# Side-chain swaps in a minibinder against a DUF1440 protein

The target is a DUF1440 domain-containing protein from Actinomycetota, possibly one domain of the full protein. Its site is a largely hydrophobic, helical surface, interspersed with polar residues and bordered by a loop carrying serine and arginine.

Target sequence: MSRSRTTPLGAVIKGLVAGAIGTAVMTAYQLAVANAMGSGPSNVPGEVGKRVLEGVFQREVSDEQVEQLTNPVHVIYGVSWGPLYGIVQSSLSRGSGRHGLAFGTAVWGASLVQLPAMKLAPPVWEMSPSSIALDLSYHLVYGIGVAAAYAAIDR

Starting binder: DDDDEEEKEEKIEIALAVQAQQYQSLIDFTQSKADDGEDDDEVLIKALPQAVFNHVSLVLSLANFN

The binder has 66 residues and meets the target with two helices. All structures, and all verdicts on whether a swap helps, hurts or leaves binding unchanged, are computed rather than measured. Each trial is compared with its parent, the best design up to that point.

## Trial 1: I12M, T30N, D41E, H55V

These swaps are predicted to weaken binding greatly. In the parent, Thr30 and His55 hydrogen-bond to target Ser91 and Ser80, respectively, and His55 also rests against target Trp81 and Leu84. Valine lacks histidine's reach and polarity, which may matter, but the variant has no reliable bound model to check.

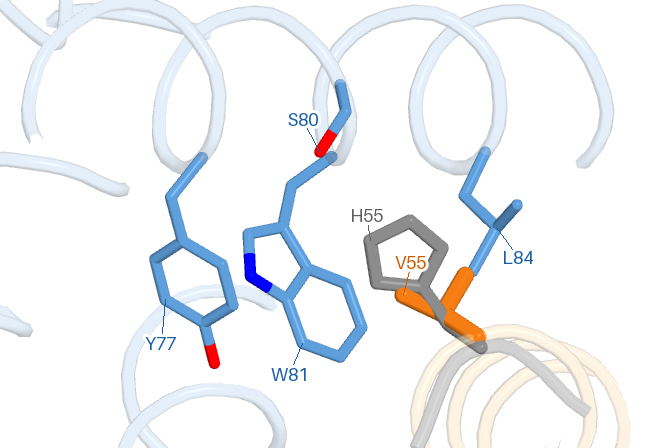
Binder swap H55V, old side chain gray and new orange, with target Tyr77, Ser80, Trp81 and Leu84 in blue. These views use one predicted model apiece and draw its polar contacts as dashes; the discussion ignores those that don't recur across predictions.

## Trial 2: Q31T, V56H, V59S, L60Y

Predicted affinity decreases sharply. Binder Val56, Val59 and Leu60 originally cover target Ala110, Gln114, Ala117 and Met118. Making all three more polar, and two of them larger, plausibly spoils that fit, though the new contacts are uncertain.

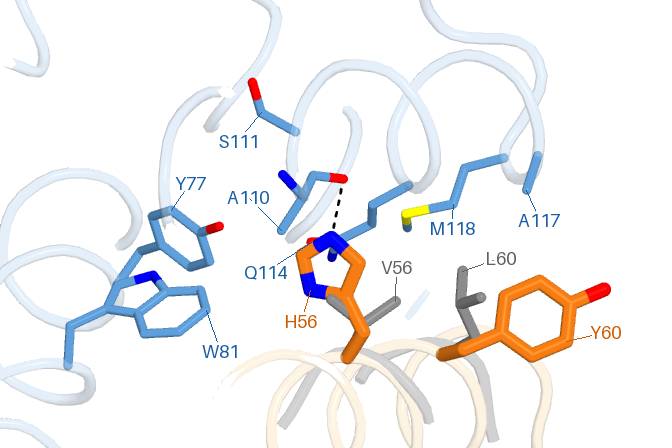
Binder swaps V56H and L60Y near target Ala110, Gln114, Ala117 and Met118.

## Trial 3: K11S, D40Q, H55M, V59M

The modelled interaction gets much weaker, and the binder's placement becomes unclear. The parent's Asp40 hydrogen-bonds to the backbone of target Ser93 and Arg94. A short carboxylate suits loop amides, so the longer, neutral glutamine is one suspect. Losing the polar ring of binder His55 is another.

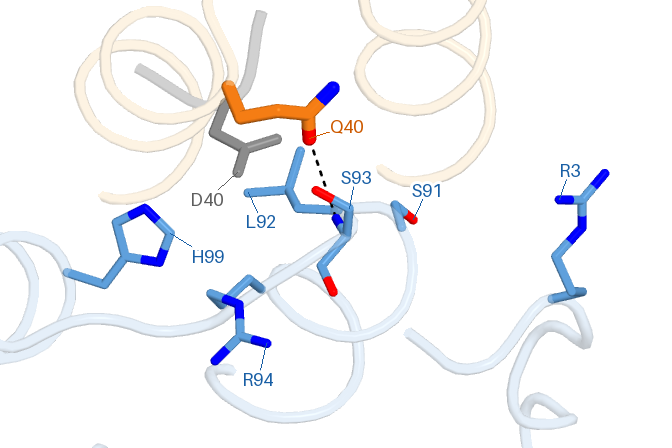
Binder swap D40Q beside target Leu92, Ser93 and Arg94.

## Trial 4: I27V, D41Q, A51F, L62I

This set is predicted to be strongly deleterious. Binder Ala51 lies against target Leu84, where phenylalanine may not fit, and D41Q removes the charge that pairs with target Arg98. No dependable complex emerges to distinguish these explanations.

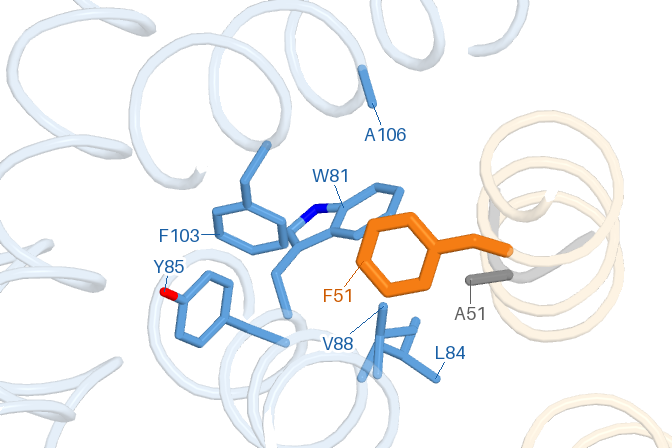
Binder swap A51F among target Trp81, Leu84, Tyr85 and Val88.

## Trial 5: D40M, V56H

The pair is predicted to weaken binding severely, and yields no trustworthy geometry. Methionine is a poor substitute for binder Asp40 in hydrogen bonds to the target loop, while histidine may crowd the spot where binder Val56 meets target Ala110.

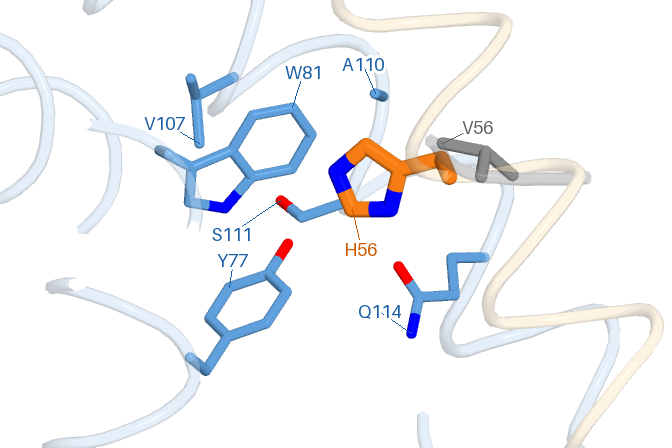
Binder swap V56H near target Trp81, Ala110 and Gln114.

## Trial 6: E7S, D41E

These swaps are predicted to be neutral, so the parent stays. Binder position 7 makes no lasting target contact with either residue. Binder Glu41 only grazes target Arg98, where aspartate forms a salt bridge, suggesting that a close bridge is dispensable here, at least with the charge retained.

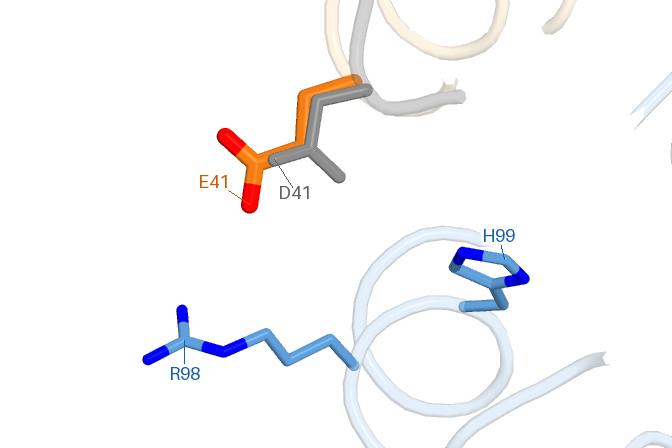
Binder swap D41E beside target Arg98 and His99.

## Trial 7: A15I, A34K, V43I, A63V

Predicted affinity increases greatly, and all four swaps are carried forward. Binder Val63 keeps alanine's contact with target Arg51 and also reaches Met118. Binder Lys34 trades alanine's packing against target Ser91 for a hydrogen bond to Ser93.

Binder Ile43 still meets target Leu92, and position 15 still has no persistent contact. Fuller packing at one end and a new polar contact at the other could explain the gain, but no swap is tested alone.

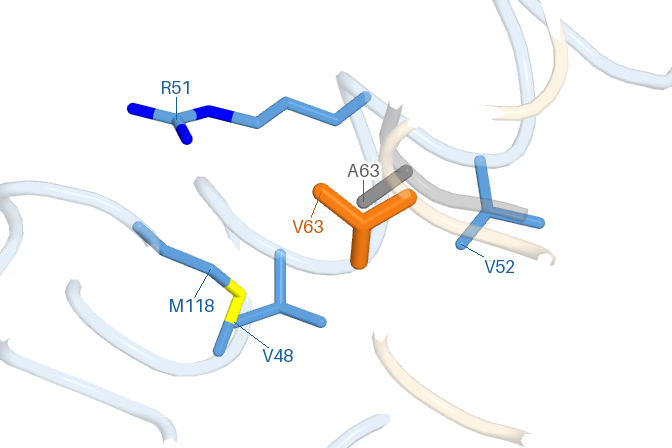
Binder swap A63V with target Val48, Arg51, Val52 and Met118.

## Trial 8: L26I, V63D

The modelled interaction becomes far weaker. Binder Ile26 keeps leucine's contacts with target Ile87 and Val88, and binder Asp63 even gains a salt bridge to target Arg51. However, its charge also sits against target Met118, and stripping water from a carboxylate may cost more than the bridge repays. Elsewhere, binder Lys34 loses its hydrogen bond.

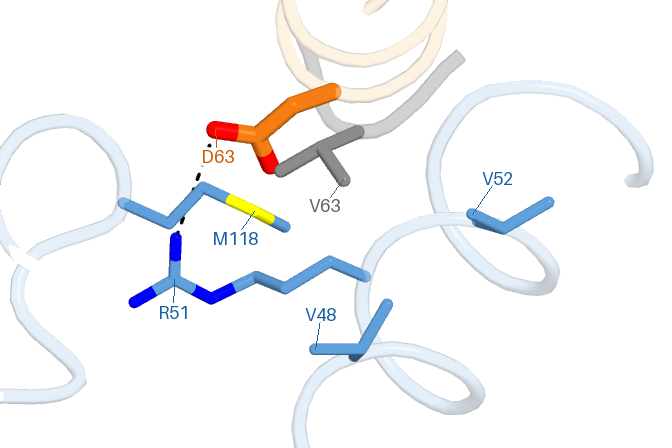
Binder swap V63D beside target Arg51 and Met118.

## Trial 9: T30M, K34R

Predicted affinity decreases. Binder Met30 touches target Val88 and Ser91 but loses threonine's hydrogen bond. Binder Arg34 bonds to the backbone of target Ser91 instead of to Ser93, and approaches target Arg5. Both the altered bonding and repulsion between the arginines could contribute.

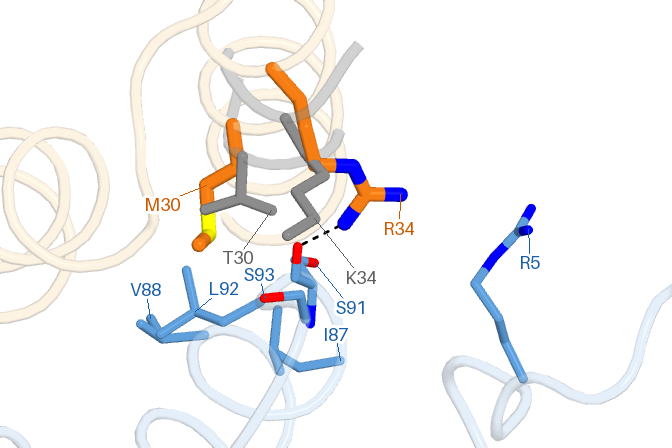
Binder swaps T30M and K34R near target Arg5, Val88, Ser91 and Ser93.

## Trial 10: V56T, L60F

The pair is predicted to strengthen binding, and both swaps join the parent. Where Leu60 only skims the surface, binder Phe60 lies against target Gln114, Ala117 and Met118. Binder Thr56 gives up valine's contact with target Ala110 but adds a hydrogen bond to Gln114 with little change in size.

Nearby, binder His55 gains a hydrogen bond to target Trp81. The patch appears better covered and its polar groups better satisfied, though the two swaps' shares are unknown.

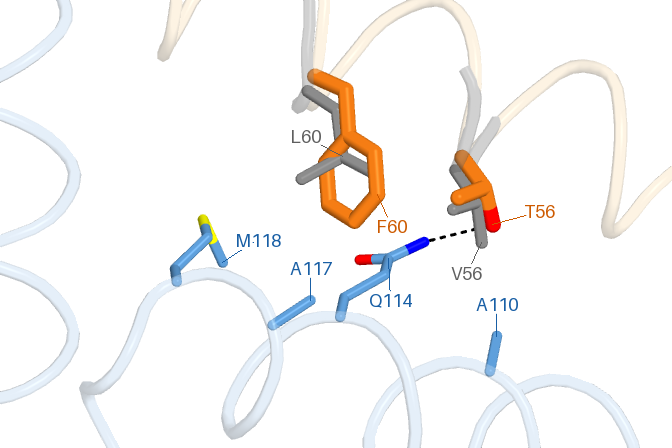
Binder swaps L60F and V56T with target Ala110, Gln114, Ala117 and Met118.

## Trial 11: I12F, Y23P, T30Y, F60R

Predicted affinity falls steeply. Binder Pro23 loses tyrosine's contacts with target Pro83 and Leu84 and may distort the first helix. Binder Tyr30 lacks threonine's hydrogen bond to target Ser91, and binder Arg60 merely brushes target Gln114, abandoning the patch that phenylalanine covers.

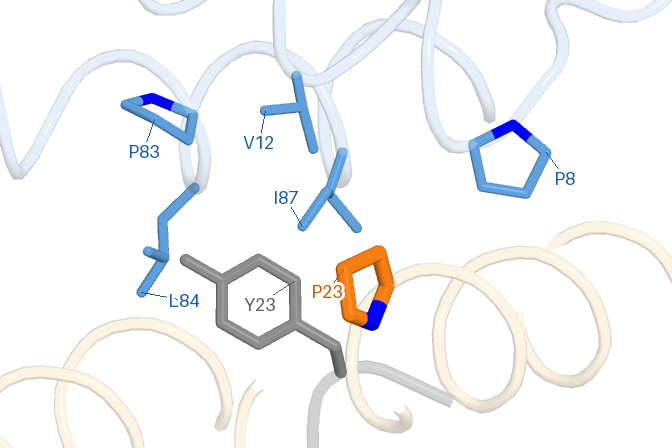
Binder swap Y23P near target Pro8, Val12, Pro83, Leu84 and Ile87.

## Trial 12: I27F, T30H, D40Q, H55L

Together these are predicted to be highly deleterious, leaving the binding mode unresolved. The parent's His55 now hydrogen-bonds to target Ser80, Trp81 and Gln114, which a leucine side chain cannot do. The hydrogen-bonding Thr30 and Asp40 of the binder also go, so the blame may be shared.

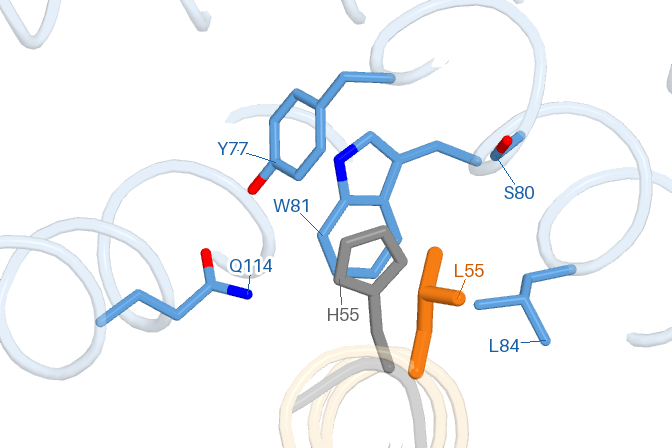
Binder swap H55L among target Tyr77, Ser80, Trp81, Leu84 and Gln114.

## Trial 13: D41Y, T56Y

The modelled interaction gets weaker. Binder Tyr41 leans on target Arg98 but lacks aspartate's salt bridge and its hydrogen bond to target His99. Binder Tyr56 likewise touches target Gln114 without threonine's hydrogen bond. Aromatic bulk seems not to compensate for these polar contacts.

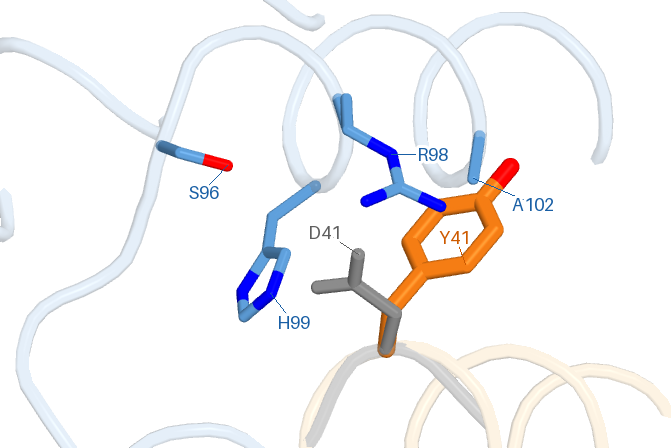
Binder swap D41Y near target Ser96, Arg98, His99 and Ala102.

## Trial 14: D40P, L48F, V52R, H55S

This combination is predicted to weaken binding drastically. In the parent, Leu48 and Val52 fill a nonpolar stretch that includes target Trp81, Phe103 and Ala106. Extra bulk and a buried charge probably fit badly, but the binder's Asp40 and His55 are also lost, and the new contacts cannot be assigned.

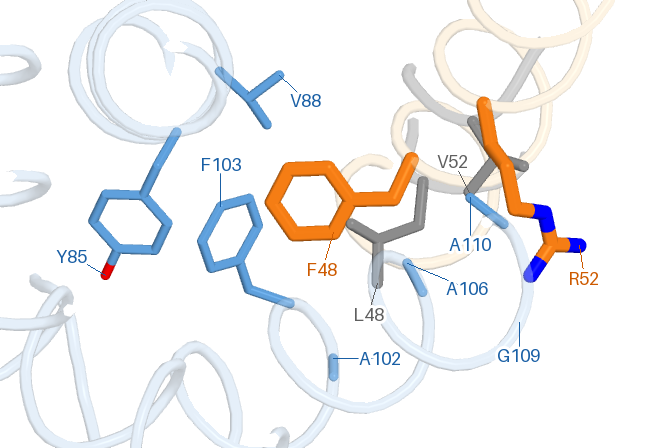
Binder swaps L48F and V52R facing target Ala102, Phe103, Ala106 and Ala110.

## Trial 15: I27Q, K34Y, H55M, F65V

A large decrease in predicted affinity follows. Binder Met55 keeps histidine's packing partners but none of its hydrogen bonds. Binder Gln27 gains a bond to target Ser90, yet puts an amide against nonpolar target Pro8 and Ile87. Those are the likelier culprits, since binder Tyr34 and Val65 retain their predecessors' partners.

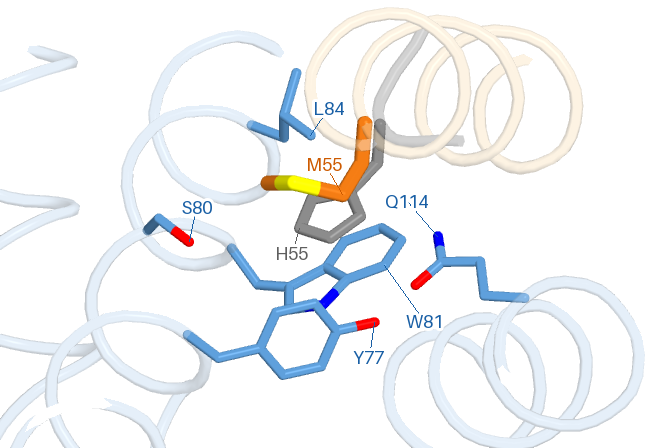
Binder swap H55M with target Tyr77, Ser80, Trp81, Leu84 and Gln114.

## Trial 16: I27S, A47L, L48I, V63L

The modelled interaction weakens greatly, with no convincing placement for the binder. Serine would cover less of target Pro8 and Ile87 than binder Ile27 does, while leucine may overfill the space between binder Ala47 and target Val88.

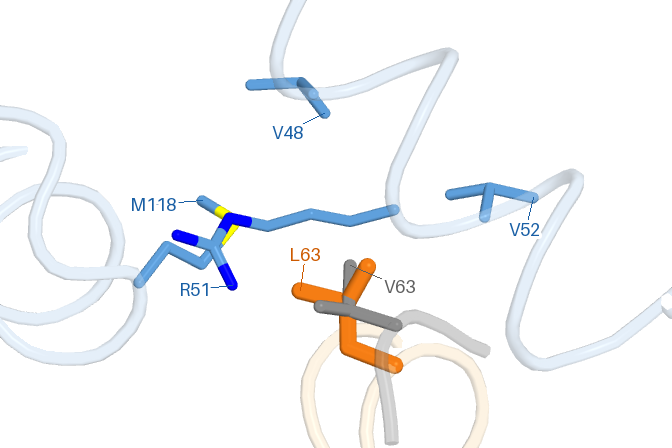
Binder swap V63L near target Val48, Arg51, Val52 and Met118.

## Trial 17: Q19Y, L62V

These two swaps are predicted to be very deleterious. The parent's Gln19 has no stable target contact, and its Leu62 only grazes target Val52 and Val56. The variant's bound structure is uncertain, and the contacts do not explain the loss.

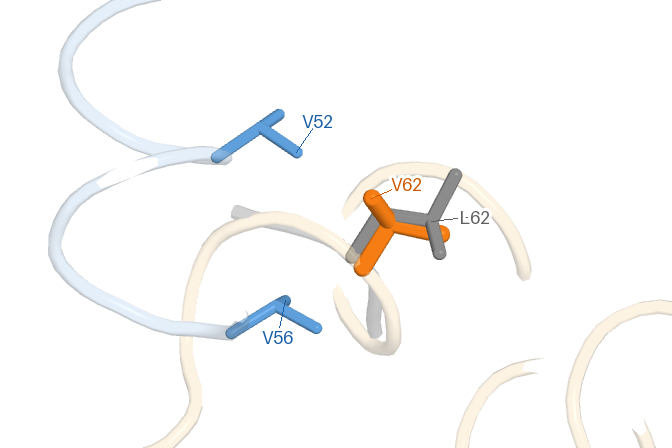
Binder swap L62V beside target Val52 and Val56.

## Trial 18: L26V, I27L, D40M, T56Q

Predicted affinity drops sharply. The swaps reshape two binder residues lying against target Ile87, remove the carboxylate that holds the target loop, and lengthen the partner of target Gln114. Any of these could matter, and the modelled complex is too uncertain to say which.

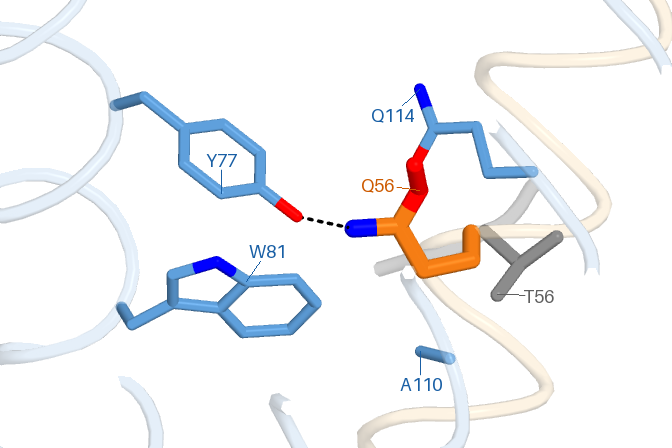
Binder swap T56Q near target Tyr77, Trp81, Ala110 and Gln114.

## Trial 19: Y23M, T30F, K34L, V63L

Binding is predicted to weaken greatly. The new side chains cannot replace the hydrogen bonds from binder Thr30 and Lys34 to target Ser91 and Ser93, and binder position 23 loses its broad ring. Without a credible bound model, these remain possible causes.

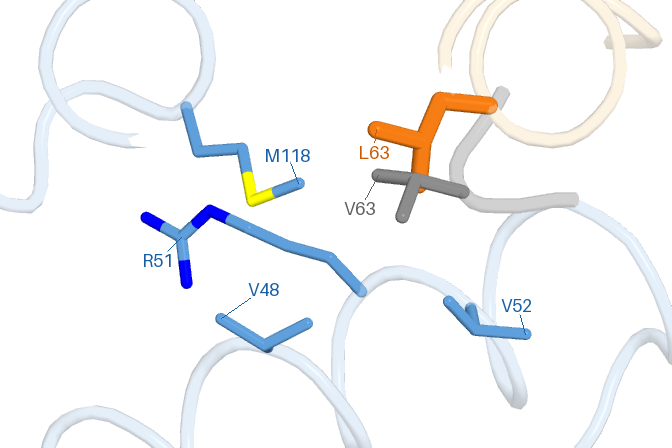
Binder swap V63L with target Val48, Arg51, Val52 and Met118.

## The resulting design: A15I, A34K, V43I, V56T, L60F, A63V

The best design comes from trial 10 and includes the swaps from trial 7. Its predicted affinity is far higher than that of the starting binder, and its interface is modelled with confidence.

Final binder: DDDDEEEKEEKIEIILAVQAQQYQSLIDFTQSKKDDGEDDDEILIKALPQAVFNHTSLVFSLVNFN

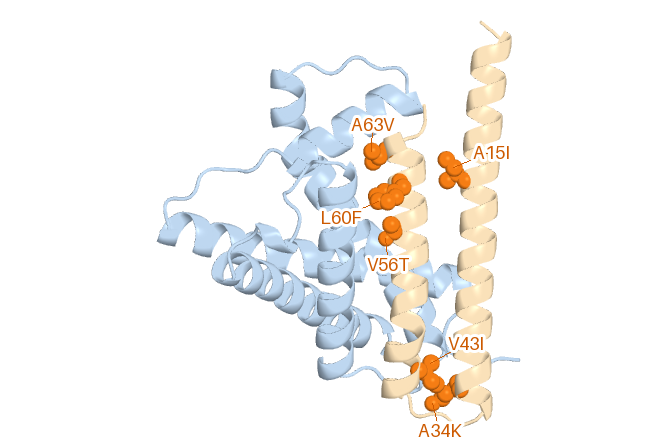
The final complex, target pale blue and binder pale orange, with side chains that differ from the start as orange spheres.

## What this target wants from a binder

The predictions favor a closely fitted hydrophobic core. Binder Tyr23, Leu26 and Ile27 gather around target Ile87, while binder Ile43, Leu44, Ala47, Leu48, Ala51 and Val52 line the second helix. Near target Met118, the preferred design has aromatic Phe60 and compact, nonpolar Val63.

They also favor polar side chains of suitable reach. Binder His55 bonds to target Ser80, Trp81 and Gln114, with binder Thr56 also engaging Gln114. Binder Thr30, Lys34 and Asp40 hold the target from Ser91 to Arg94, and an acid at binder position 41 faces target Arg98. Every variant replacing the binder's His55 or Asp40 has much lower predicted affinity, though always alongside other swaps.

Since all swaps come in groups, the cautions are inferences too. The predictions favor avoiding charge at binder positions 52, 60 and 63, extra bulk at 30, 47 and 51, proline within a helix, and the exchange of a well-placed hydrogen bond for packing alone.